Mutations in an antibody Fv modelled against a CBS domain-containing protein

The target was a CBS domain-containing protein from Methylococcales.

Target sequence: MLTKIKVSDYMSTTLVTFTESTNIFEAIKTMVKARITSAPVLNETGQIVGIFSERDCMNIAIDATYNQVMGGSVGEYMSSKVVSIKAESSILEVANRFNSSNIRSFPVYDDDGFVGMISRTDVLRAIAAF

Starting Fv, numbered sequentially along each chain: VH: QVQLVQSGAEVKKPGASVKVSCKASGYTGILNYIHWVRQAPGQGLEWMGTINFDSGKTNYAQKFQGRVSMTRDTSTSTVYMELSSLRYEDTAVYYCARILVEELPGGIRIFYNALGYWGQGTLVTVSS VL: QSVLTQPASVSGSPGQSITISCTGTSSDMRNDEDLSWYQQHPGKAPKLMIYEVSKRASGVSSRFSGSKSGNTASLTISGLQAEDEADYYCFSLKNYKHGVFGGGTKLTVL

Folding the sequences together gives this model.
Amino acid sequence: MLTKIKVSDYMSTTLVTFTESTNIFEAIKTMVKARITSAPVLNETGQIVGIFSERDCMNIAIDATYNQVMGGSVGEYMSSKVVSIKAESSILEVANRFNSSNIRSFPVYDDDGFVGMISRTDVLRAIAAF
Amino acid sequence: QVQLVQSGAEVKKPGASVKVSCKASGYTGILNYIHWVRQAPGQGLEWMGTINFDSGKTNYAQKFQGRVSMTRDTSTSTVYMELSSLRYEDTAVYYCARILVEELPGGIRIFYNALGYWGQGTLVTVSS
Amino acid sequence: QSVLTQPASVSGSPGQSITISCTGTSSDMRNDEDLSWYQQHPGKAPKLMIYEVSKRASGVSSRFSGSKSGNTASLTISGLQAEDEADYYCFSLKNYKHGVFGGGTKLTVL
Repeated sequence: MLTKIKVSDYMSTTLVTFTESTNIFEAIKTMVKARITSAPVLNETGQIVGIFSERDCMNIAIDATYNQVMGGSVGEYMSSKVVSIKAESSILEVANRFNSSNIRSFPVYDDDGFVGMISRTDVLRAIAAF
Repeated sequence: QVQLVQSGAEVKKPGASVKVSCKASGYTGILNYIHWVRQAPGQGLEWMGTINFDSGKTNYAQKFQGRVSMTRDTSTSTVYMELSSLRYEDTAVYYCARILVEELPGGIRIFYNALGYWGQGTLVTVSS
Repeated sequence: QSVLTQPASVSGSPGQSITISCTGTSSDMRNDEDLSWYQQHPGKAPKLMIYEVSKRASGVSSRFSGSKSGNTASLTISGLQAEDEADYYCFSLKNYKHGVFGGGTKLTVL
């Protein structure tokens, strides 16, 4: 049954996006308020060039403590390697991806481009609705 | 400032087609969906479909499959909804609408699954 | 096509609270992110009031609130005023691409 449930059925579609020049404090504040673990970083043409995550937020806190760096941009801390999931993929496929990696959220795309984010919690919602 | 300005009222005969335009501002680089919603006199709102302004890809309500065509012109920031084989019951006000986008300092955007911005509406009357 | 079911009409007196319900399938109601409410006065375009079940749109009075339980969303208007007399629609918009409106509810303020 999980093989028939699609990522697009449970993904988060309220999307927060940053730019590379976004101030890291504004990004962190936004992520905390929105209760999200990651967000895509876009260039001026709307292409995803990176992912800014809660891990990056932790790295900023560490960097500020040890190196006394209190400013900077999302582009400086983001992951430039974007690993994404197709909207039509099954929830089972995504569960396997989560089990085989340290990634906590994947950007989701379809033939229109980037349309959502899927998290471990979203997968659990699908399981709980079974 | 997001604005949606629609073309003027139309009177058509049964069997004809109508093409309503919607010029919009404030497009972003992604998720630029323009929706079409109609309302017959004394009736409720009816979702017809949407077009992604960036890709030109469309999604239509099943009721309108085969009769509706949505297109866009990127040079004029305009989308079009064409409804063919018109019937008396197609008399309605036709609205275009755009999804809600929240703009925050620092280039932060939040995109929502809700119709935050609406055109003024275009009355299409089908009469013999 | 999916249908979101709303009562055809509700009424209330000034100062009272009223609630408008919207019931759909699990598919239409599953994700809070898909759900919104619109107010429409005669001759005017609809206005977004509530999105994501319970978030108020900019400039919307705190007298308007939203909730969901199971497959039923609710719009509540407290401190009812004459200006609240309008038609109200719930809407489910899935993945930016697949929308369905409820049948609408006429609110009369007596």

All structures and binding outcomes described here came from structure prediction, and none was measured.

Round 1 tested heavy-chain L104Y in CDR-H3, where the leucine only grazed target T30. The predicted effect on binding was neutral, and the starting design was retained. The tyrosine found no stable partner on the target, suggesting that a larger side chain had little to offer at this peripheral position.

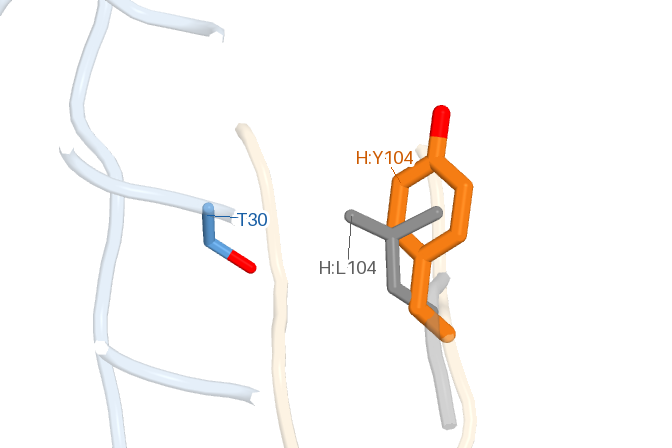
Heavy-chain L104Y beside target T30, with the old side chain in gray, the new one in orange and the target in blue. In every panel, a dashed line is a polar contact in that particular model; the text counts only contacts that most of the models share.

Round 2 combined heavy-chain I30F/R109Y. I30 in CDR-H1 rested against target L42 and G46, while R109 in CDR-H3 was hydrogen-bonded, backbone to backbone, to target T17. With these mutations, predicted binding appeared diminished, and they were dropped. Both new residues kept the original contacts, which therefore did not explain the decline.

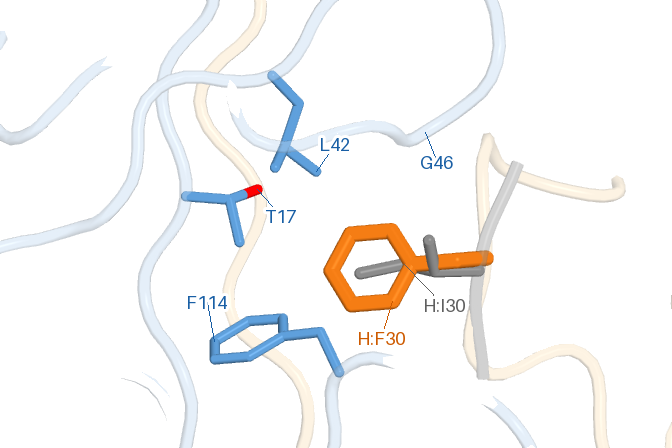
Heavy-chain I30F with target T17, L42, G46 and F114.

Round 3 paired heavy-chain Y33L with light-chain N31H. The tyrosine formed a hydrogen bond with target D112, and the asparagine with target R125 and the backbone of D9. The pair greatly weakened modelled binding and was discarded. The leucine made no lasting contact, and heavy-chain S55 also lost its bond to target D112. The histidine kept the bond to target D9 and leaned on Y10 but released R125, while light-chain Y96 gained contact with target L15. The lost polar contacts may have mattered, but neither mutation could be blamed individually.

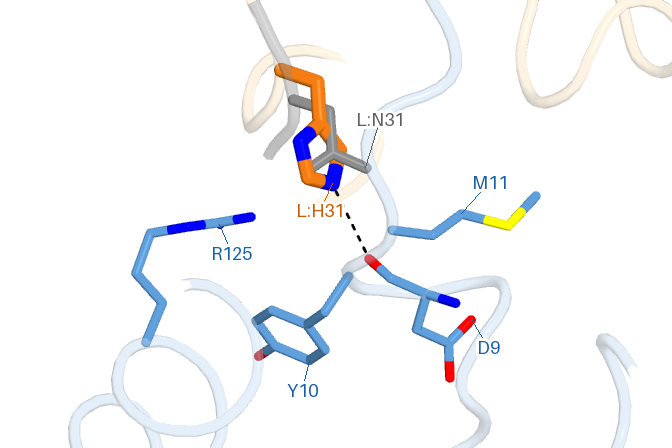
Light-chain N31H with target D9, Y10, M11 and R125.

Round 4 introduced heavy-chain L31Q and light-chain R30Y. The leucine lay against target V115, and the arginine lay along target Y10 and hydrogen-bonded to it. The combination amounted to a large downgrade in predicted binding and was not kept. The Fv could not be placed reliably on the target, so no new contacts could be assigned. Making a hydrophobic contact polar, or removing a positive charge near target D9, could each have contributed.

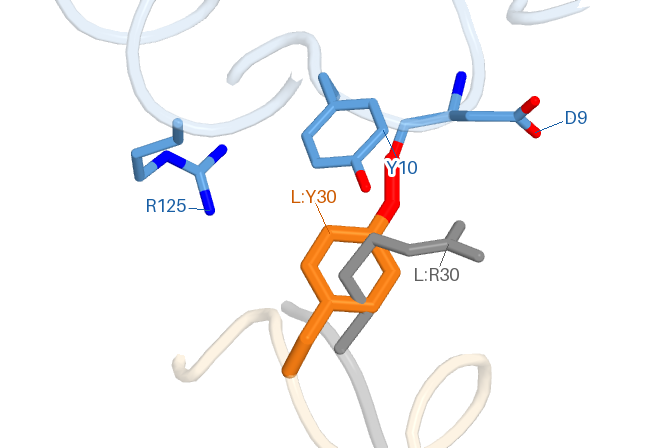
Light-chain R30Y with target D9, Y10 and R125.

Round 5 examined heavy-chain I108L, at a CDR-H3 residue nestled among target F18, T22 and the helical residues E26 and T30. When modelled, this mutation appeared to impair binding severely, and it was set aside. No dependable binding geometry emerged. Because leucine matches isoleucine in size and is similarly hydrophobic, the site probably depended on the shape of the beta-branched side chain.

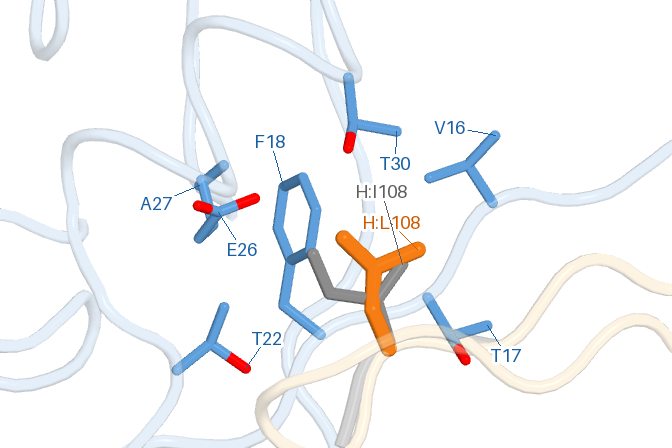
Heavy-chain I108L with target residues including F18, T22, E26 and T30.

Round 6 tested heavy-chain G106A/Y112F in CDR-H3. The glycine backbone was hydrogen-bonded to target T22, and the tyrosine touched target T14. The computed effect was neutral for binding, so the starting design remained the best design so far. Both interactions persisted, and the alanine added packing against target T22 and E26. There was apparently room for a methyl group at the first position and little need for a hydroxyl at the second.

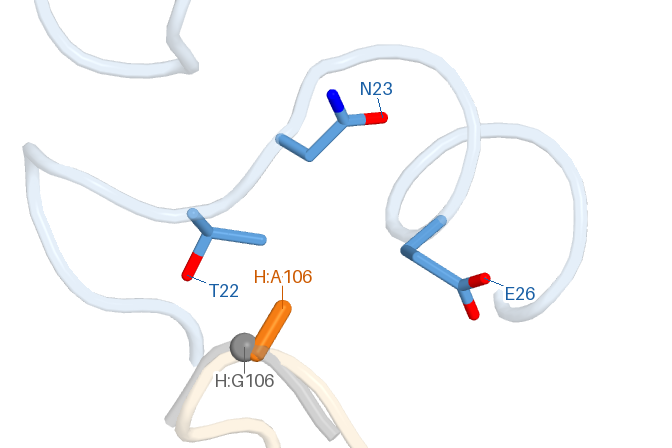
Heavy-chain G106A with target T22, N23 and E26.

Round 7 made the single mutation heavy-chain Y33N, replacing the tyrosine bonded to target D112. In its presence, predicted binding appeared essentially unaffected, and it was not adopted. The asparagine did not engage the target consistently, and heavy-chain K57 no longer packed against target D112. The tyrosine's hydrogen bond thus seemed dispensable, and its loss alone was unlikely to account for round 3.

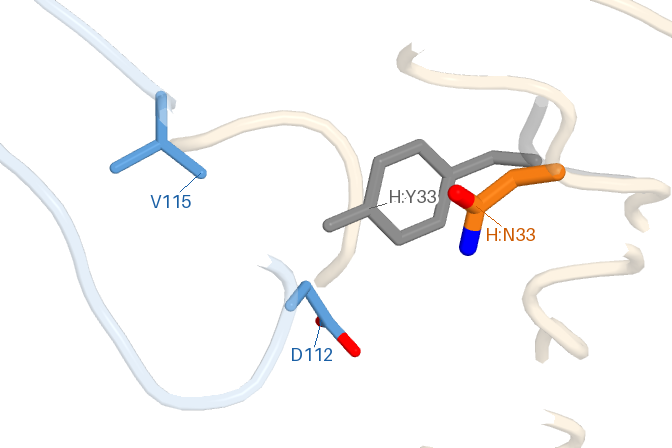
Heavy-chain Y33N with target D112 and V115.

Round 8 introduced heavy-chain L104N/G107N. The leucine had only marginal contact with target T30, as did the glycine with target T17 and T19. These mutations sharply weakened predicted binding and were rejected. N104 had no stable partner, N107 settled against target F18, and the Fv shifted. Heavy-chain I108 left target F18 and T22 and formed backbone hydrogen bonds with T17, while heavy-chain I30 exchanged target L42 for T45. Since position 104 had tolerated tyrosine, displacement of I108 by the new side chain at 107 was a plausible cause, although G107N was not tested alone.

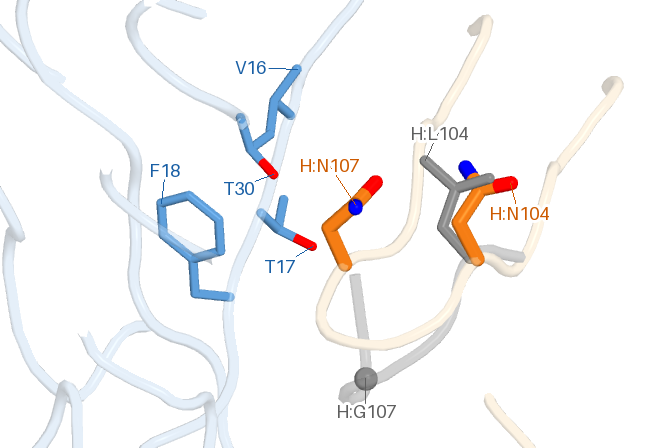
Heavy-chain L104N/G107N with target V16, T17, F18 and T30, with the old binder superimposed on the new pose.

Round 9 paired heavy-chain N52Y with light-chain N31Q. The heavy-chain asparagine sat against target D112, and the light-chain one bonded to target R125 and the D9 backbone. This proved a neutral change for modelled binding and was not carried forward. The tyrosine still touched target D112, although heavy-chain S55 lost its bond to that residue and K57 its packing. The glutamine switched to backbone atoms of target Y10 and M11 and rested on Y10. The longer amide may have replaced the old hydrogen bonds with comparable ones.

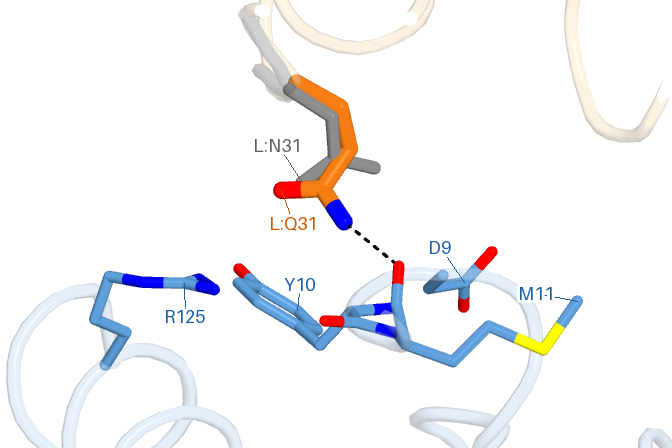
Light-chain N31Q with target D9, Y10, M11 and R125.

Round 10 examined heavy-chain F53L/K57R in CDR-H2. F53 had no persistent target contact, whereas K57 lay against target D111 and D112 and formed a salt bridge with D111. In the model, the pair appeared to enhance binding, and this variant became the best design so far. L53 likewise stayed clear of the target. R57 kept the packing but showed a hydrogen bond to the target D111 backbone in place of the salt bridge. Arginine's broad hydrogen-bonding group may suit this acidic loop, though its contribution was not separated from that of F53L.

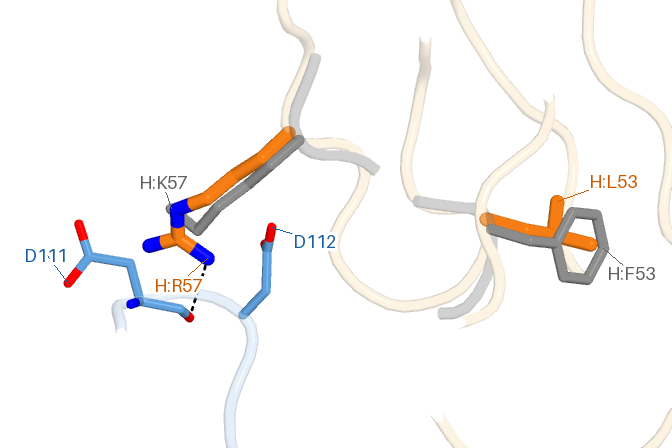
Heavy-chain F53L/K57R with target D111 and D112.

Round 11 added heavy-chain E103R to that design, at a CDR-H3 position without a stable target contact. The predicted effect was favorable for binding, and the mutation was kept. The arginine did not engage the target either, so direct contacts offered no explanation. Reversing a negative charge might have improved long-range attraction to a target surface rich in acidic residues.

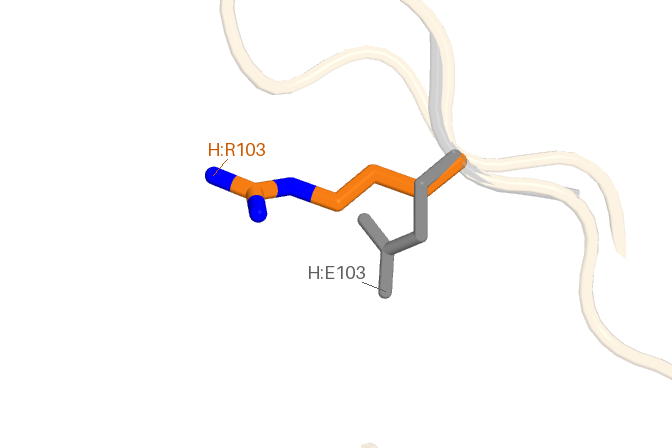
Heavy-chain E103R, with no target residue near enough to be drawn.

Round 12 tested heavy-chain G107R/F111G on the F53L/K57R/E103R background. The glycine brushed target T17 and T19, while the phenylalanine covered target T17 and paired its backbone with that of target L15. With both mutations present, computed binding appeared greatly diminished, and neither was retained. The complex could not be modelled with confidence. Glycine at 111 would remove packing and could loosen the pairing with the target strand, while arginine at 107 could crowd the loop; either might have been responsible.

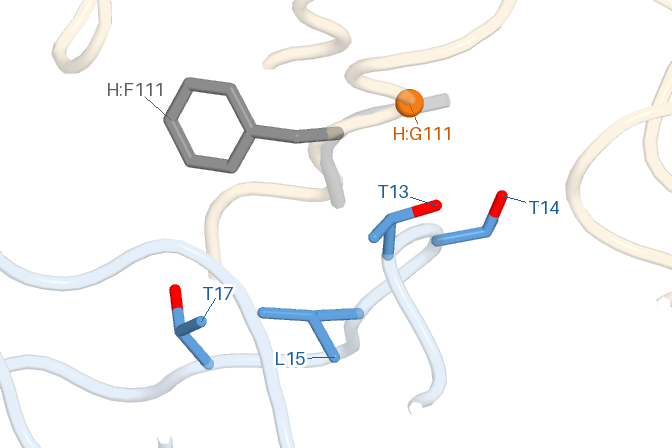
Heavy-chain F111G with target T13, T14, L15 and T17.

Round 13 introduced heavy-chain I108F, replacing the isoleucine held by target F18, T22, E26 and T30. The mutation strongly weakened predicted binding and was dropped. The ring kept target F18 and T30 and reached A27, M31 and I36, but gave up T22 and E26. Heavy-chain L104 and P105 gained contacts with target T30, and heavy-chain R57 a salt bridge with target D112, while heavy-chain I30 lost target L42. The added contacts probably came at the expense of fit, consistent with a site selective for shape.

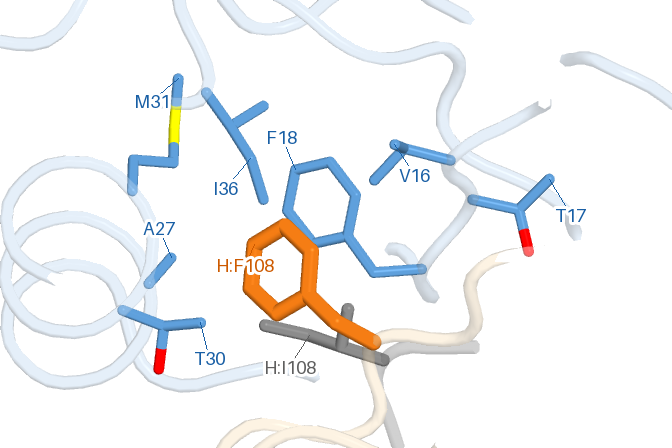
Heavy-chain I108F with target residues including F18, A27, T30, M31 and I36.

Round 14 combined heavy-chain I108L, at the same site, with light-chain Y96P in CDR-L3, where the tyrosine touched target T13 and bonded to its backbone. The result was a major downgrade in modelled binding, and both were discarded. The leucine retained only target F18 and T30. The proline touched target T13 without a hydrogen bond, and light-chain E33 also lost its bond to T13. Gains elsewhere, including a salt bridge from light-chain R30 to target D9, did not compensate. Given round 5, the leucine could have sufficed for the decline, leaving the proline's effect uncertain.

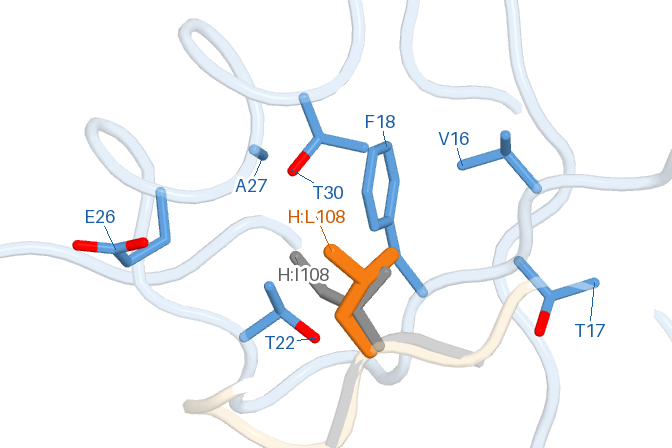
Heavy-chain I108L with target residues including F18, T22, E26 and T30.

Round 15 examined heavy-chain V101I/E102I, at CDR-H3 positions that made no sustained contact with the target. As modelled, the pair appeared to enhance binding, and it was adopted. Neither isoleucine settled on the target, but light-chain E33 gained a hydrogen bond to the target T14 backbone. The benefit was presumably indirect, perhaps through support of the loop or removal of another negative charge.

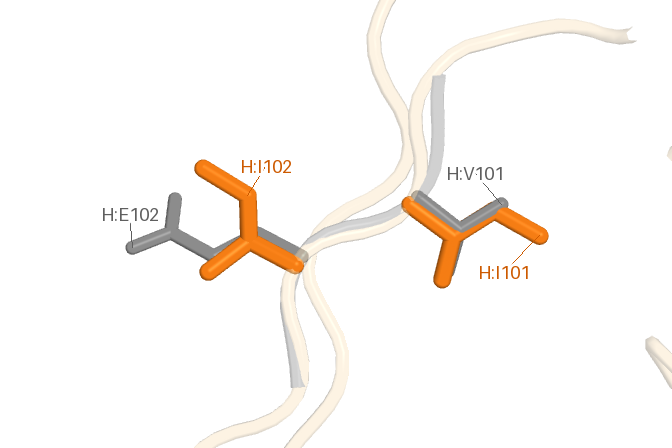
Heavy-chain V101I/E102I, with no target residue near enough to be drawn.

The best design overall carried heavy-chain F53L/K57R/V101I/E102I/E103R and an unchanged light chain. It was predicted to bind far better than the starting Fv, and its interface was modelled with confidence.

Final sequence: VH: QVQLVQSGAEVKKPGASVKVSCKASGYTGILNYIHWVRQAPGQGLEWMGTINLDSGRTNYAQKFQGRVSMTRDTSTSTVYMELSSLRYEDTAVYYCARILIIRLPGGIRIFYNALGYWGQGTLVTVSS VL: QSVLTQPASVSGSPGQSITISCTGTSSDMRNDEDLSWYQQHPGKAPKLMIYEVSKRASGVSSRFSGSKSGNTASLTISGLQAEDEADYYCFSLKNYKHGVFGGGTKLTVL

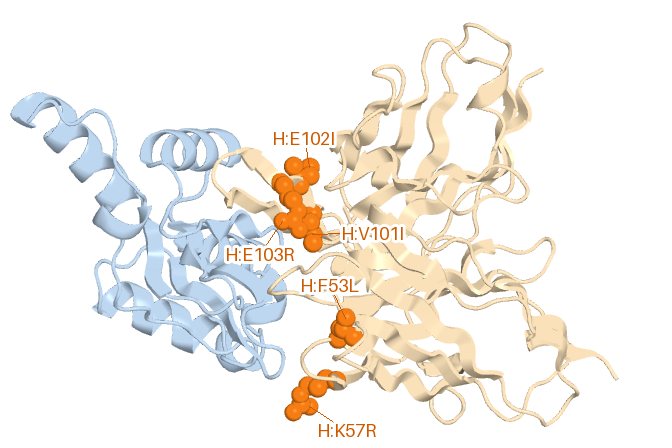
The final complex, with the target in pale blue, the Fv in pale orange and side chains that differ from the start as orange spheres.

Taken together, the predictions favored a CDR-H3 that paired with target strand residues L15 and T17 through the backbones of heavy-chain F111 and R109, and that set an isoleucine at 108 among target F18, T22, E26 and T30. Hydrophobic heavy-chain I30 and L31 covered the patch around target L42, F114 and V115. The acidic target stretch D110 to D112 was met by basic side chains, heavy-chain R57 and light-chain K97, both salt-bridged in the final model. Hydrogen-bonding side chains at light-chain R30, N31, E33, E52, N95 and Y96 lined target S8 to T14.

The predicted gains came from preserving this core while introducing heavy-chain F53L/K57R and making heavy-chain 101 to 103 less acidic. The predictions argued against leucine or phenylalanine at heavy-chain 108. Less certainly, because the mutations came in pairs, they also disfavored replacing heavy-chain G107, F111 or L31 or light-chain R30, as well as heavy-chain I30F/R109Y and heavy-chain Y33L with light-chain N31H.